The target is an SH3 domain-containing protein from Moraxella cuniculi, possibly a single domain of the full protein. Its binding site spans several strands and adjoining loops, mixing hydrophobic side chains with polar ones.

Target sequence: MKIIKPLILGSVLTLSSGIASQVNAGTGGWCTVVNARTPLNIRIAPGAENPIIGTLKNGSPVTQDYITYYDSKGRTWKYISQPSSSIEGYVRAKYLKCKD

Starting nanobody: EVQLVESGGGLVQAGGSLRLSCVASGITLSRFLAAWYRQPPGNERDWVATIGKRSTYYADSVKGRFTVSRDNAKNTLYLQMNSLEPEDTATYYCWDPFTNIWGQGTLVTVSS

Modelled complex:
Amino acid sequence: MKIIKPLILGSVLTLSSGIASQVNAGTGGWCTVVNARTPLNIRIAPGAENPIIGTLKNGSPVTQDYITYYDSKGRTWKYISQPSSSIEGYVRAKYLKCKD
Amino acid sequence: EVQLVESGGGLVQAGGSLRLSCVASGITLSRFLAAWYRQPPGNERDWVATIGKRSTYYADSVKGRFTVSRDNAKNTLYLQMNSLEPEDTATYYCWDPFTNIWGQGTLVTVSS
Repeated sequence: MKIIKPLILGSVLTLSSGIASQVNAGTGGWCTVVNARTPLNIRIAPGAENPIIGTLKNGSPVTQDYITYYDSKGRTWKYISQPSSSIEGYVRAKYLKCKD
Repeated sequence: EVQLVESGGGLVQAGGSLRLSCVASGITLSRFLAAWYRQPPGNERDWVATIGKRSTYYADSVKGRFTVSRDNAKNTLYLQMNSLEPEDTATYYCWDPFTNIWGQGTLVTVSS
């Protein structure tokens, strides 16, 4: 018998307006990189103007924090990590398919 | 109120070292990436280093000489700068991408 207890201890409310709050997202949700015809860039912050710190192949598994981040053009980004590789950073949200 | 306050800048001879600090209030730095940037006189801000939960990243021009670290108990970001060169002269800023807040900066001047 598997007992699944979602541990949700709050959330980080991240708005492009600069509102900040302390959030505990529990365990990160799993996502898969999709529709990336070239390796998906990982950046230090939301926005294509920010430095690239790594890339992800299409099909790569990552975790998310359940928060959508916005850049200055209103485009959506996700903060992701891979526990197995030390990779973390921001990617365009449209290239992720996430599970609950 | 969210604030980032840099300190530790000053005048140093080439080949010397400095340690910069960035104290955050109103946010928790350890949850996300945090970054150091620098703005040389008359130039744009340049990325220097980034620290995440389990990762560090450096611009090529500082790699091997600079080390970014964080003290979570003090909510403080550090930049250890060794083997300083005159080209490292700049105002150094810390940046929190989560809030898009910058500090006021701390000036580092490296003389020959």

Numbering runs sequentially along each chain, without an antibody scheme. All structures and effects here come from computer prediction, and none has been checked by experiment. Each design is built on and compared with the reference, the best design so far.

The first design swaps Ala35 to Leu in CDR1 and Phe98 to Tyr in CDR3. Ala35 grazes target Ile44, and Phe98 rests on target Tyr69. The pair is predicted to be deleterious. No reliable pose emerges, so although added bulk may be responsible, neither swap can be singled out.

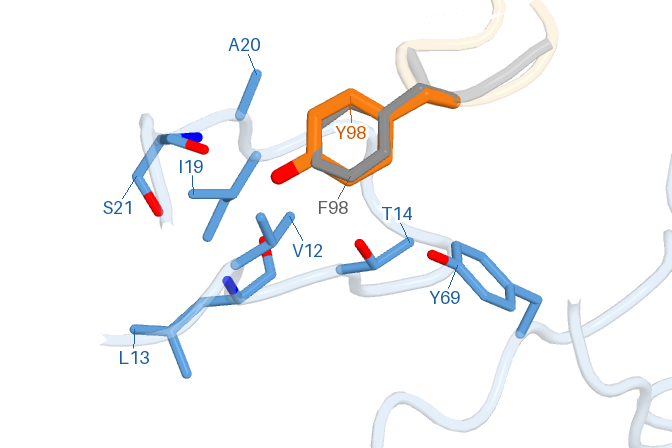
Phe98 to Tyr, overlaid on the earlier pose near target Tyr69, with the old side chain gray, the new one orange and target residues blue. These views use one predicted model apiece and draw its polar contacts as dashes; the text counts only contacts that most of the models share.

Next comes Phe32 to Tyr, at a CDR1 position lying against target Tyr79. This is predicted to be beneficial and becomes the reference. The ring keeps its contact and gains a hydrogen bond to target Asp65, so the added hydroxyl probably accounts for the gain.

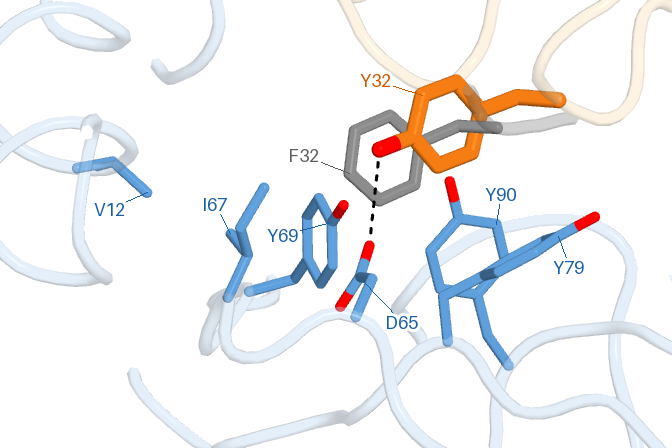
Phe32 to Tyr, with target Asp65, Tyr69 and Tyr79.

Leu33 to Val shortens a CDR1 side chain nestled among target Ile44, Tyr79, Glu88 and Tyr90. The predicted effect is strongly deleterious, and the model finds no dependable pose. Valine plausibly cannot reach far enough to fill this largely hydrophobic patch.

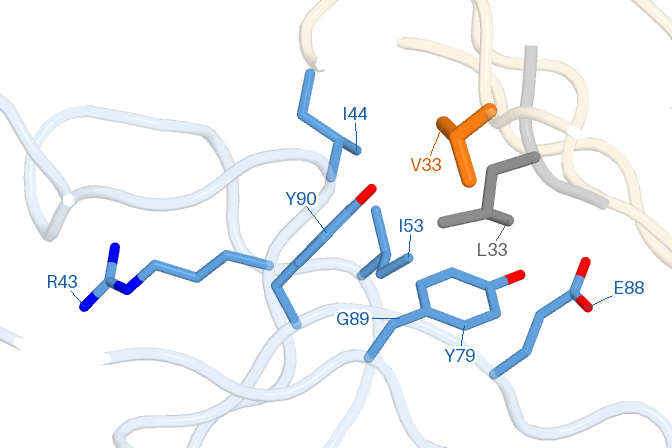
Leu33 to Val, with target Ile44, Tyr79, Glu88 and Tyr90.

In CDR2, Lys53 to Arg alters a residue with a backbone hydrogen bond to target Glu88. The swap is predicted to be neutral and is not kept. Arginine retains that bond, adding a salt bridge to Glu88 and a hydrogen bond to target Ser81. The cost of stripping water from these groups may cancel the gain.

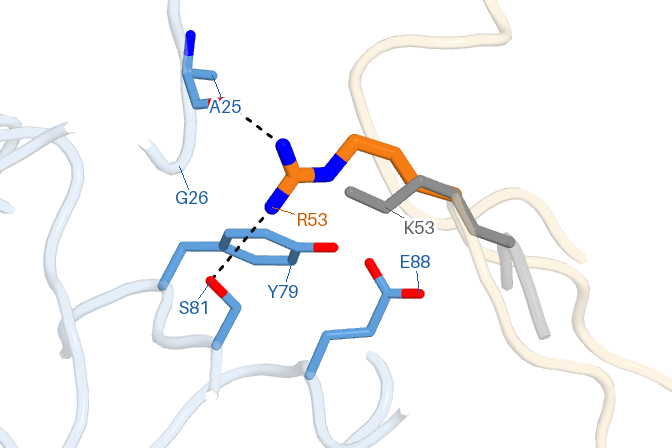
Lys53 to Arg, with target Ser81 and Glu88.

Tyr32 to Val is then paired with Arg54 to Tyr. Tyr32 contacts target Asp65 and Tyr79, while Arg54, in CDR2, hydrogen-bonds to the backbone of target Gln82, Pro83 and Ser85. Predicted to be beneficial, the pair becomes the reference. Val32 has no lasting contact, but Tyr54 lies against target Pro83, Ser86 and Glu88, keeping a backbone bond to Glu88. That packing may outweigh the loss, though neither swap is tested alone.

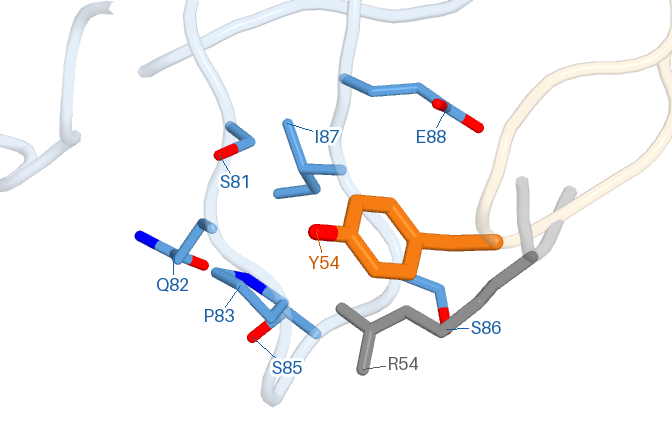
Arg54 to Tyr, with target Pro83, Ser86 and Glu88.

The following design combines Val32 to Tyr, at the now disengaged position, with Phe98 to Ala, removing the ring on target Tyr69. It is predicted to be strongly beneficial and is carried forward. Tyr32 regains target Asp65 and Tyr79, while Ala98 only brushes target Tyr69 and Tyr90. The earlier result for Tyr32 suggests it contributes, but alanine's share is unknown.

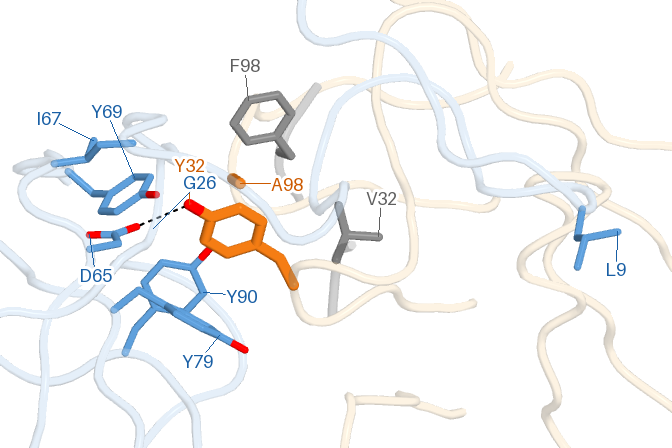
Val32 to Tyr and Phe98 to Ala, with target Asp65, Tyr69, Tyr79 and Tyr90.

Tyr32 to Lys replaces that partner of target Asp65 and Tyr79, and Pro97 to Phe changes a CDR3 residue on target Ile44 and Ala45. The prediction is strongly deleterious. Lys32 forms a salt bridge with Asp65, but Phe97 settles on target Ala45 and Pro46, and the binder shifts, taking its framework Tyr37 off Ile44. The charge pair apparently cannot offset this disturbance.

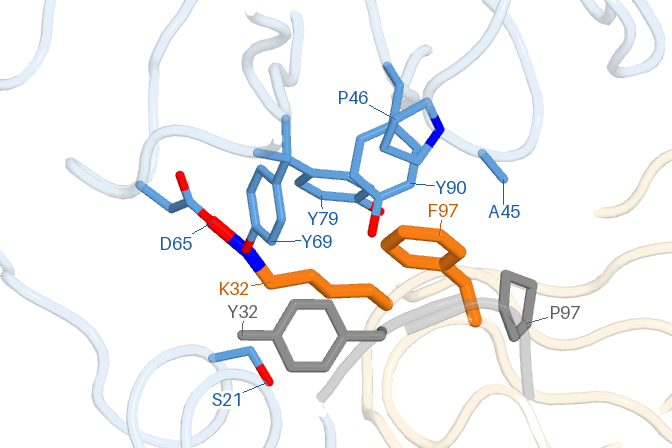
Tyr32 to Lys and Pro97 to Phe near target Asp65, Ala45 and Pro46, with the old binder overlaid on the new pose.

Gly52 to His enlarges a CDR2 residue that skims target Glu88, while Pro97 to Tyr again changes the contact with target Ile44 and Ala45. Together they are predicted to be strongly deleterious. In a different pose, His52 makes little contact, and Tyr97 meets target Ala45 and Pro46 and the backbone of target Tyr70. Replacing glycine and proline may reshape both loops.

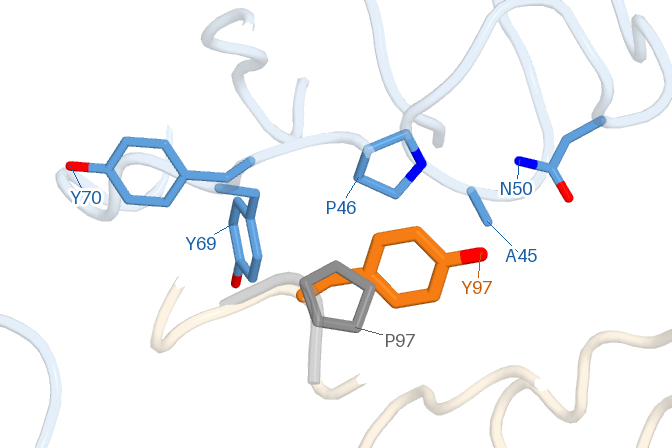
Pro97 to Tyr near target Ala45, Pro46 and Tyr70, with the old binder overlaid on the new pose.

Leu29 to Val and Ala34 to Lys change CDR1 residues with no steady hold on the target. The pair is predicted to be beneficial and enters the reference. Neither new residue engages the target, although binder Tyr32 now also packs against target Asp65. An indirect effect on the loop is possible, but the contacts do not explain the gain.

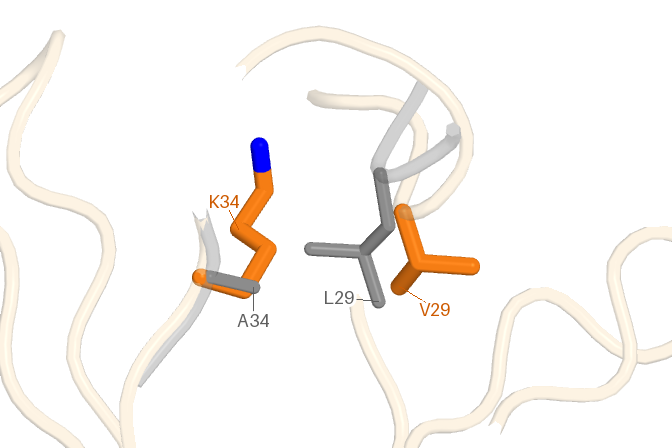
Leu29 to Val and Ala34 to Lys, with no target residue near enough to draw.

Ala35 to Phe, at the light contact with target Ile44, accompanies Trp95 to Phe, in CDR3 against target Ala45. This design is predicted to be strongly deleterious. Phe35 reaches Ile44, but Phe95 loses contact and the pose shifts, separating binder Leu33 from target Tyr79 and binder Tyr37 from Ile44. Crowding, the missing tryptophan or both could be responsible.

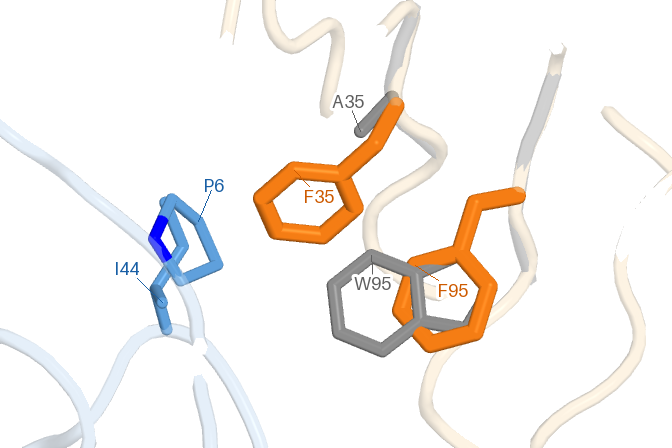
Ala35 to Phe and Trp95 to Phe near target Ile44, with the old binder overlaid on the new pose.

Tyr57 to Thr removes a CDR2 ring resting on target Ile53. The predicted effect is deleterious, despite new hydrogen bonds elsewhere. Threonine still touches Ile53 but probably covers it less well.

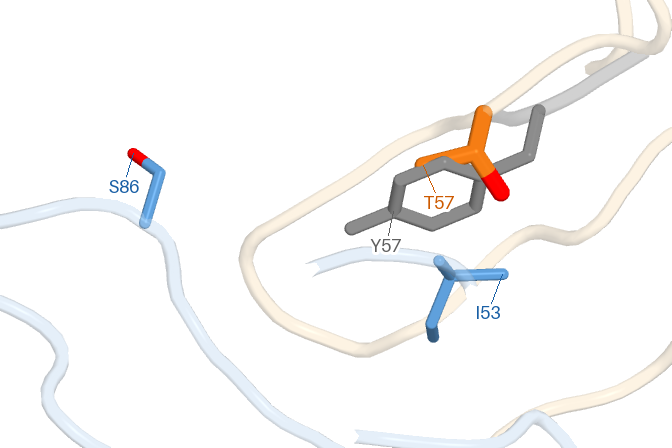
Tyr57 to Thr, with target Ile53 and Ser86.

Tyr54 to Arg gives up the ring on target Pro83, Ser86 and Glu88, and Ala98 to Pro alters a faint contact with target Tyr69 and Tyr90. The combination is predicted to be neutral, so the reference stands. In a shifted pose, Arg54 bonds to the backbone of target Gln82 and Ser85, and Pro98 stays peripheral. Those bonds may substitute for ring packing.

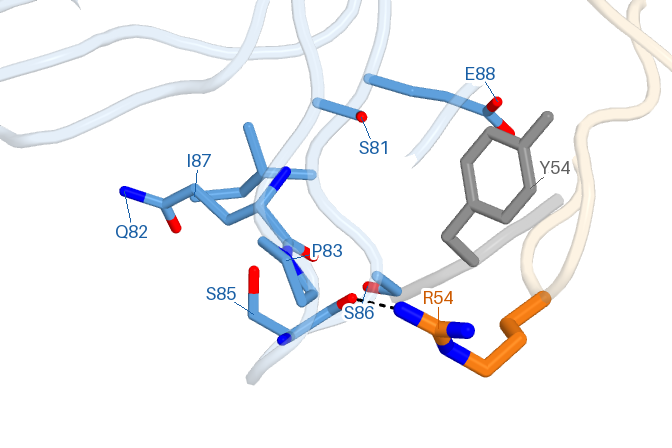
Tyr54 to Arg, with target Gln82, Ser85 and Ser86.

Leu33 to His, in the patch around target Ile44 and Tyr90, comes with Tyr54 to Phe, beside target Pro83. A strongly deleterious effect is predicted. Phe54 preserves tyrosine's contacts, whereas His33 bonds to the Ile44 backbone and loses Tyr90. A polar ring in this hydrophobic patch is the likelier cause, though it is not isolated.

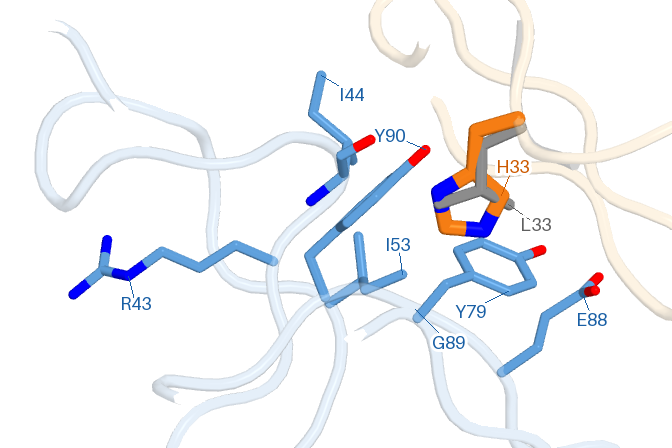
Leu33 to His, with target Ile44, Tyr79, Glu88 and Tyr90.

Thr50 to Tyr enlarges a CDR2 residue touching target Ile44. It is predicted to be strongly deleterious. The ring spans target Ile44 and Ile53, but the binder shifts: its Leu33, Tyr37 and Trp47 lose target Tyr90, Ile44 and Pro51, respectively. Tyrosine seems too bulky here.

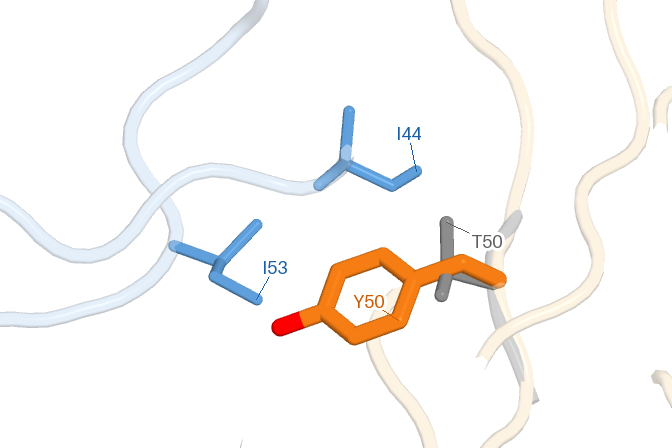
Thr50 to Tyr near target Ile44 and Ile53, with the old binder overlaid on the new pose.

Another design joins Leu33 to Phe, within the target's Ile44 patch, with Tyr57 to His, on target Ile53. The prediction is neutral, and neither swap is kept. Phe33 retains all of leucine's partners and adds target Ile53 and Gly89, while His57 stays on Ile53. Both rings appear tolerated, although opposing effects could be cancelling.

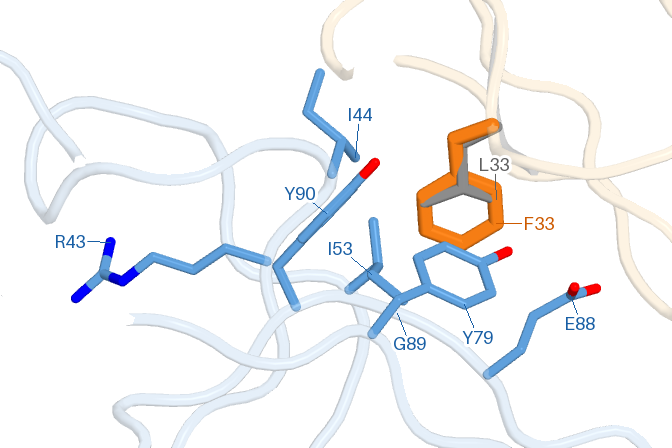
Leu33 to Phe, with target Ile44, Ile53, Tyr79 and Tyr90.

Tyr54 to Asp and Tyr57 to Leu remove the rings on target Pro83 and Ile53, respectively. The pair is predicted to be strongly deleterious. The pose shifts, and Leu57 keeps Ile53, but Asp54 touches only target Ser86. Lost packing and repulsion from target Glu88 are plausible causes, and leucine may contribute.

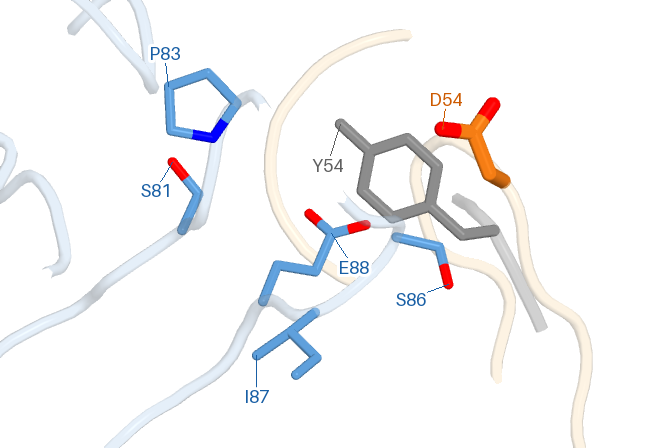
Tyr54 to Asp, with target Pro83, Ser86 and Glu88.

Lys53 to Arg returns, at the backbone bond to target Glu88, alongside Ala98 to Glu, near target Tyr69 and Tyr90. The design is predicted to be neutral and is not adopted. In a shifted pose, Arg53 again forms its salt bridge. Glu98 hydrogen-bonds to Tyr69 but approaches the like-charged target Asp65, perhaps offsetting any benefit.

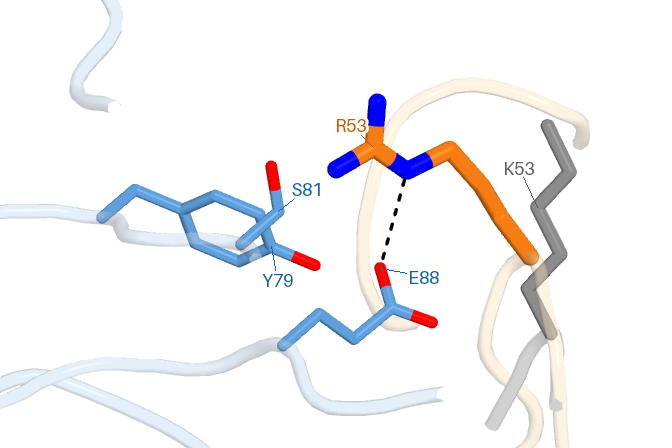
Lys53 to Arg, with target Tyr79, Ser81 and Glu88.

The best design overall carries Leu29 to Val, Phe32 to Tyr, Ala34 to Lys, Arg54 to Tyr and Phe98 to Ala. Its interface is confidently modelled, and its swaps together are predicted to be strongly beneficial relative to the start.

Final nanobody: EVQLVESGGGLVQAGGSLRLSCVASGITVSRYLKAWYRQPPGNERDWVATIGKYSTYYADSVKGRFTVSRDNAKNTLYLQMNSLEPEDTATYYCWDPATNIWGQGTLVTVSS

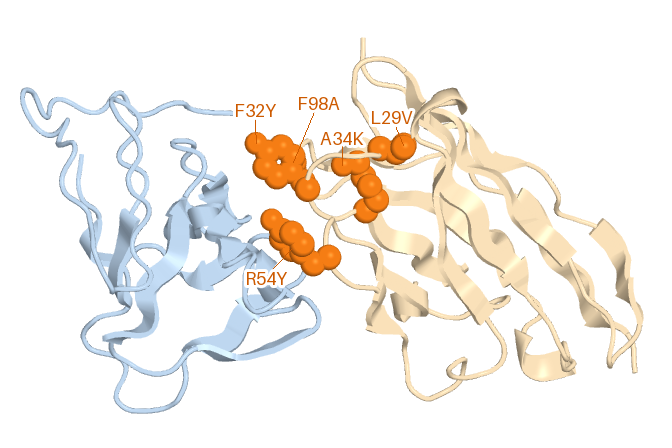
The final complex, with the target pale blue, the binder pale orange and side chains that differ from the start as orange spheres.

For this target, the predictions favor a sizeable hydrophobic residue at binder position 33, leucine or possibly phenylalanine, among target Ile44, Tyr79, Glu88 and Tyr90. They favor tyrosine at 32 to join target Asp65 and Tyr79, and a ring at 57 over target Ile53. Position 54 accommodates tyrosine or arginine beside the target's Pro83 loop, while 98 needs no large side chain. Binder Thr50, Trp95 and Pro97 are best retained around target Ile44 and Ala45, along with the framework contacts of Tyr37 and Trp47.

The predictions argue against valine at 33, tyrosine at 50 and threonine at 57. From paired swaps, they more tentatively discourage histidine at 33, aspartate at 54 and bulk at 35, 52 or 97. Added salt bridges bring no predicted gain in these designs, so preserving the close fit around target Ile44 looks like the higher priority.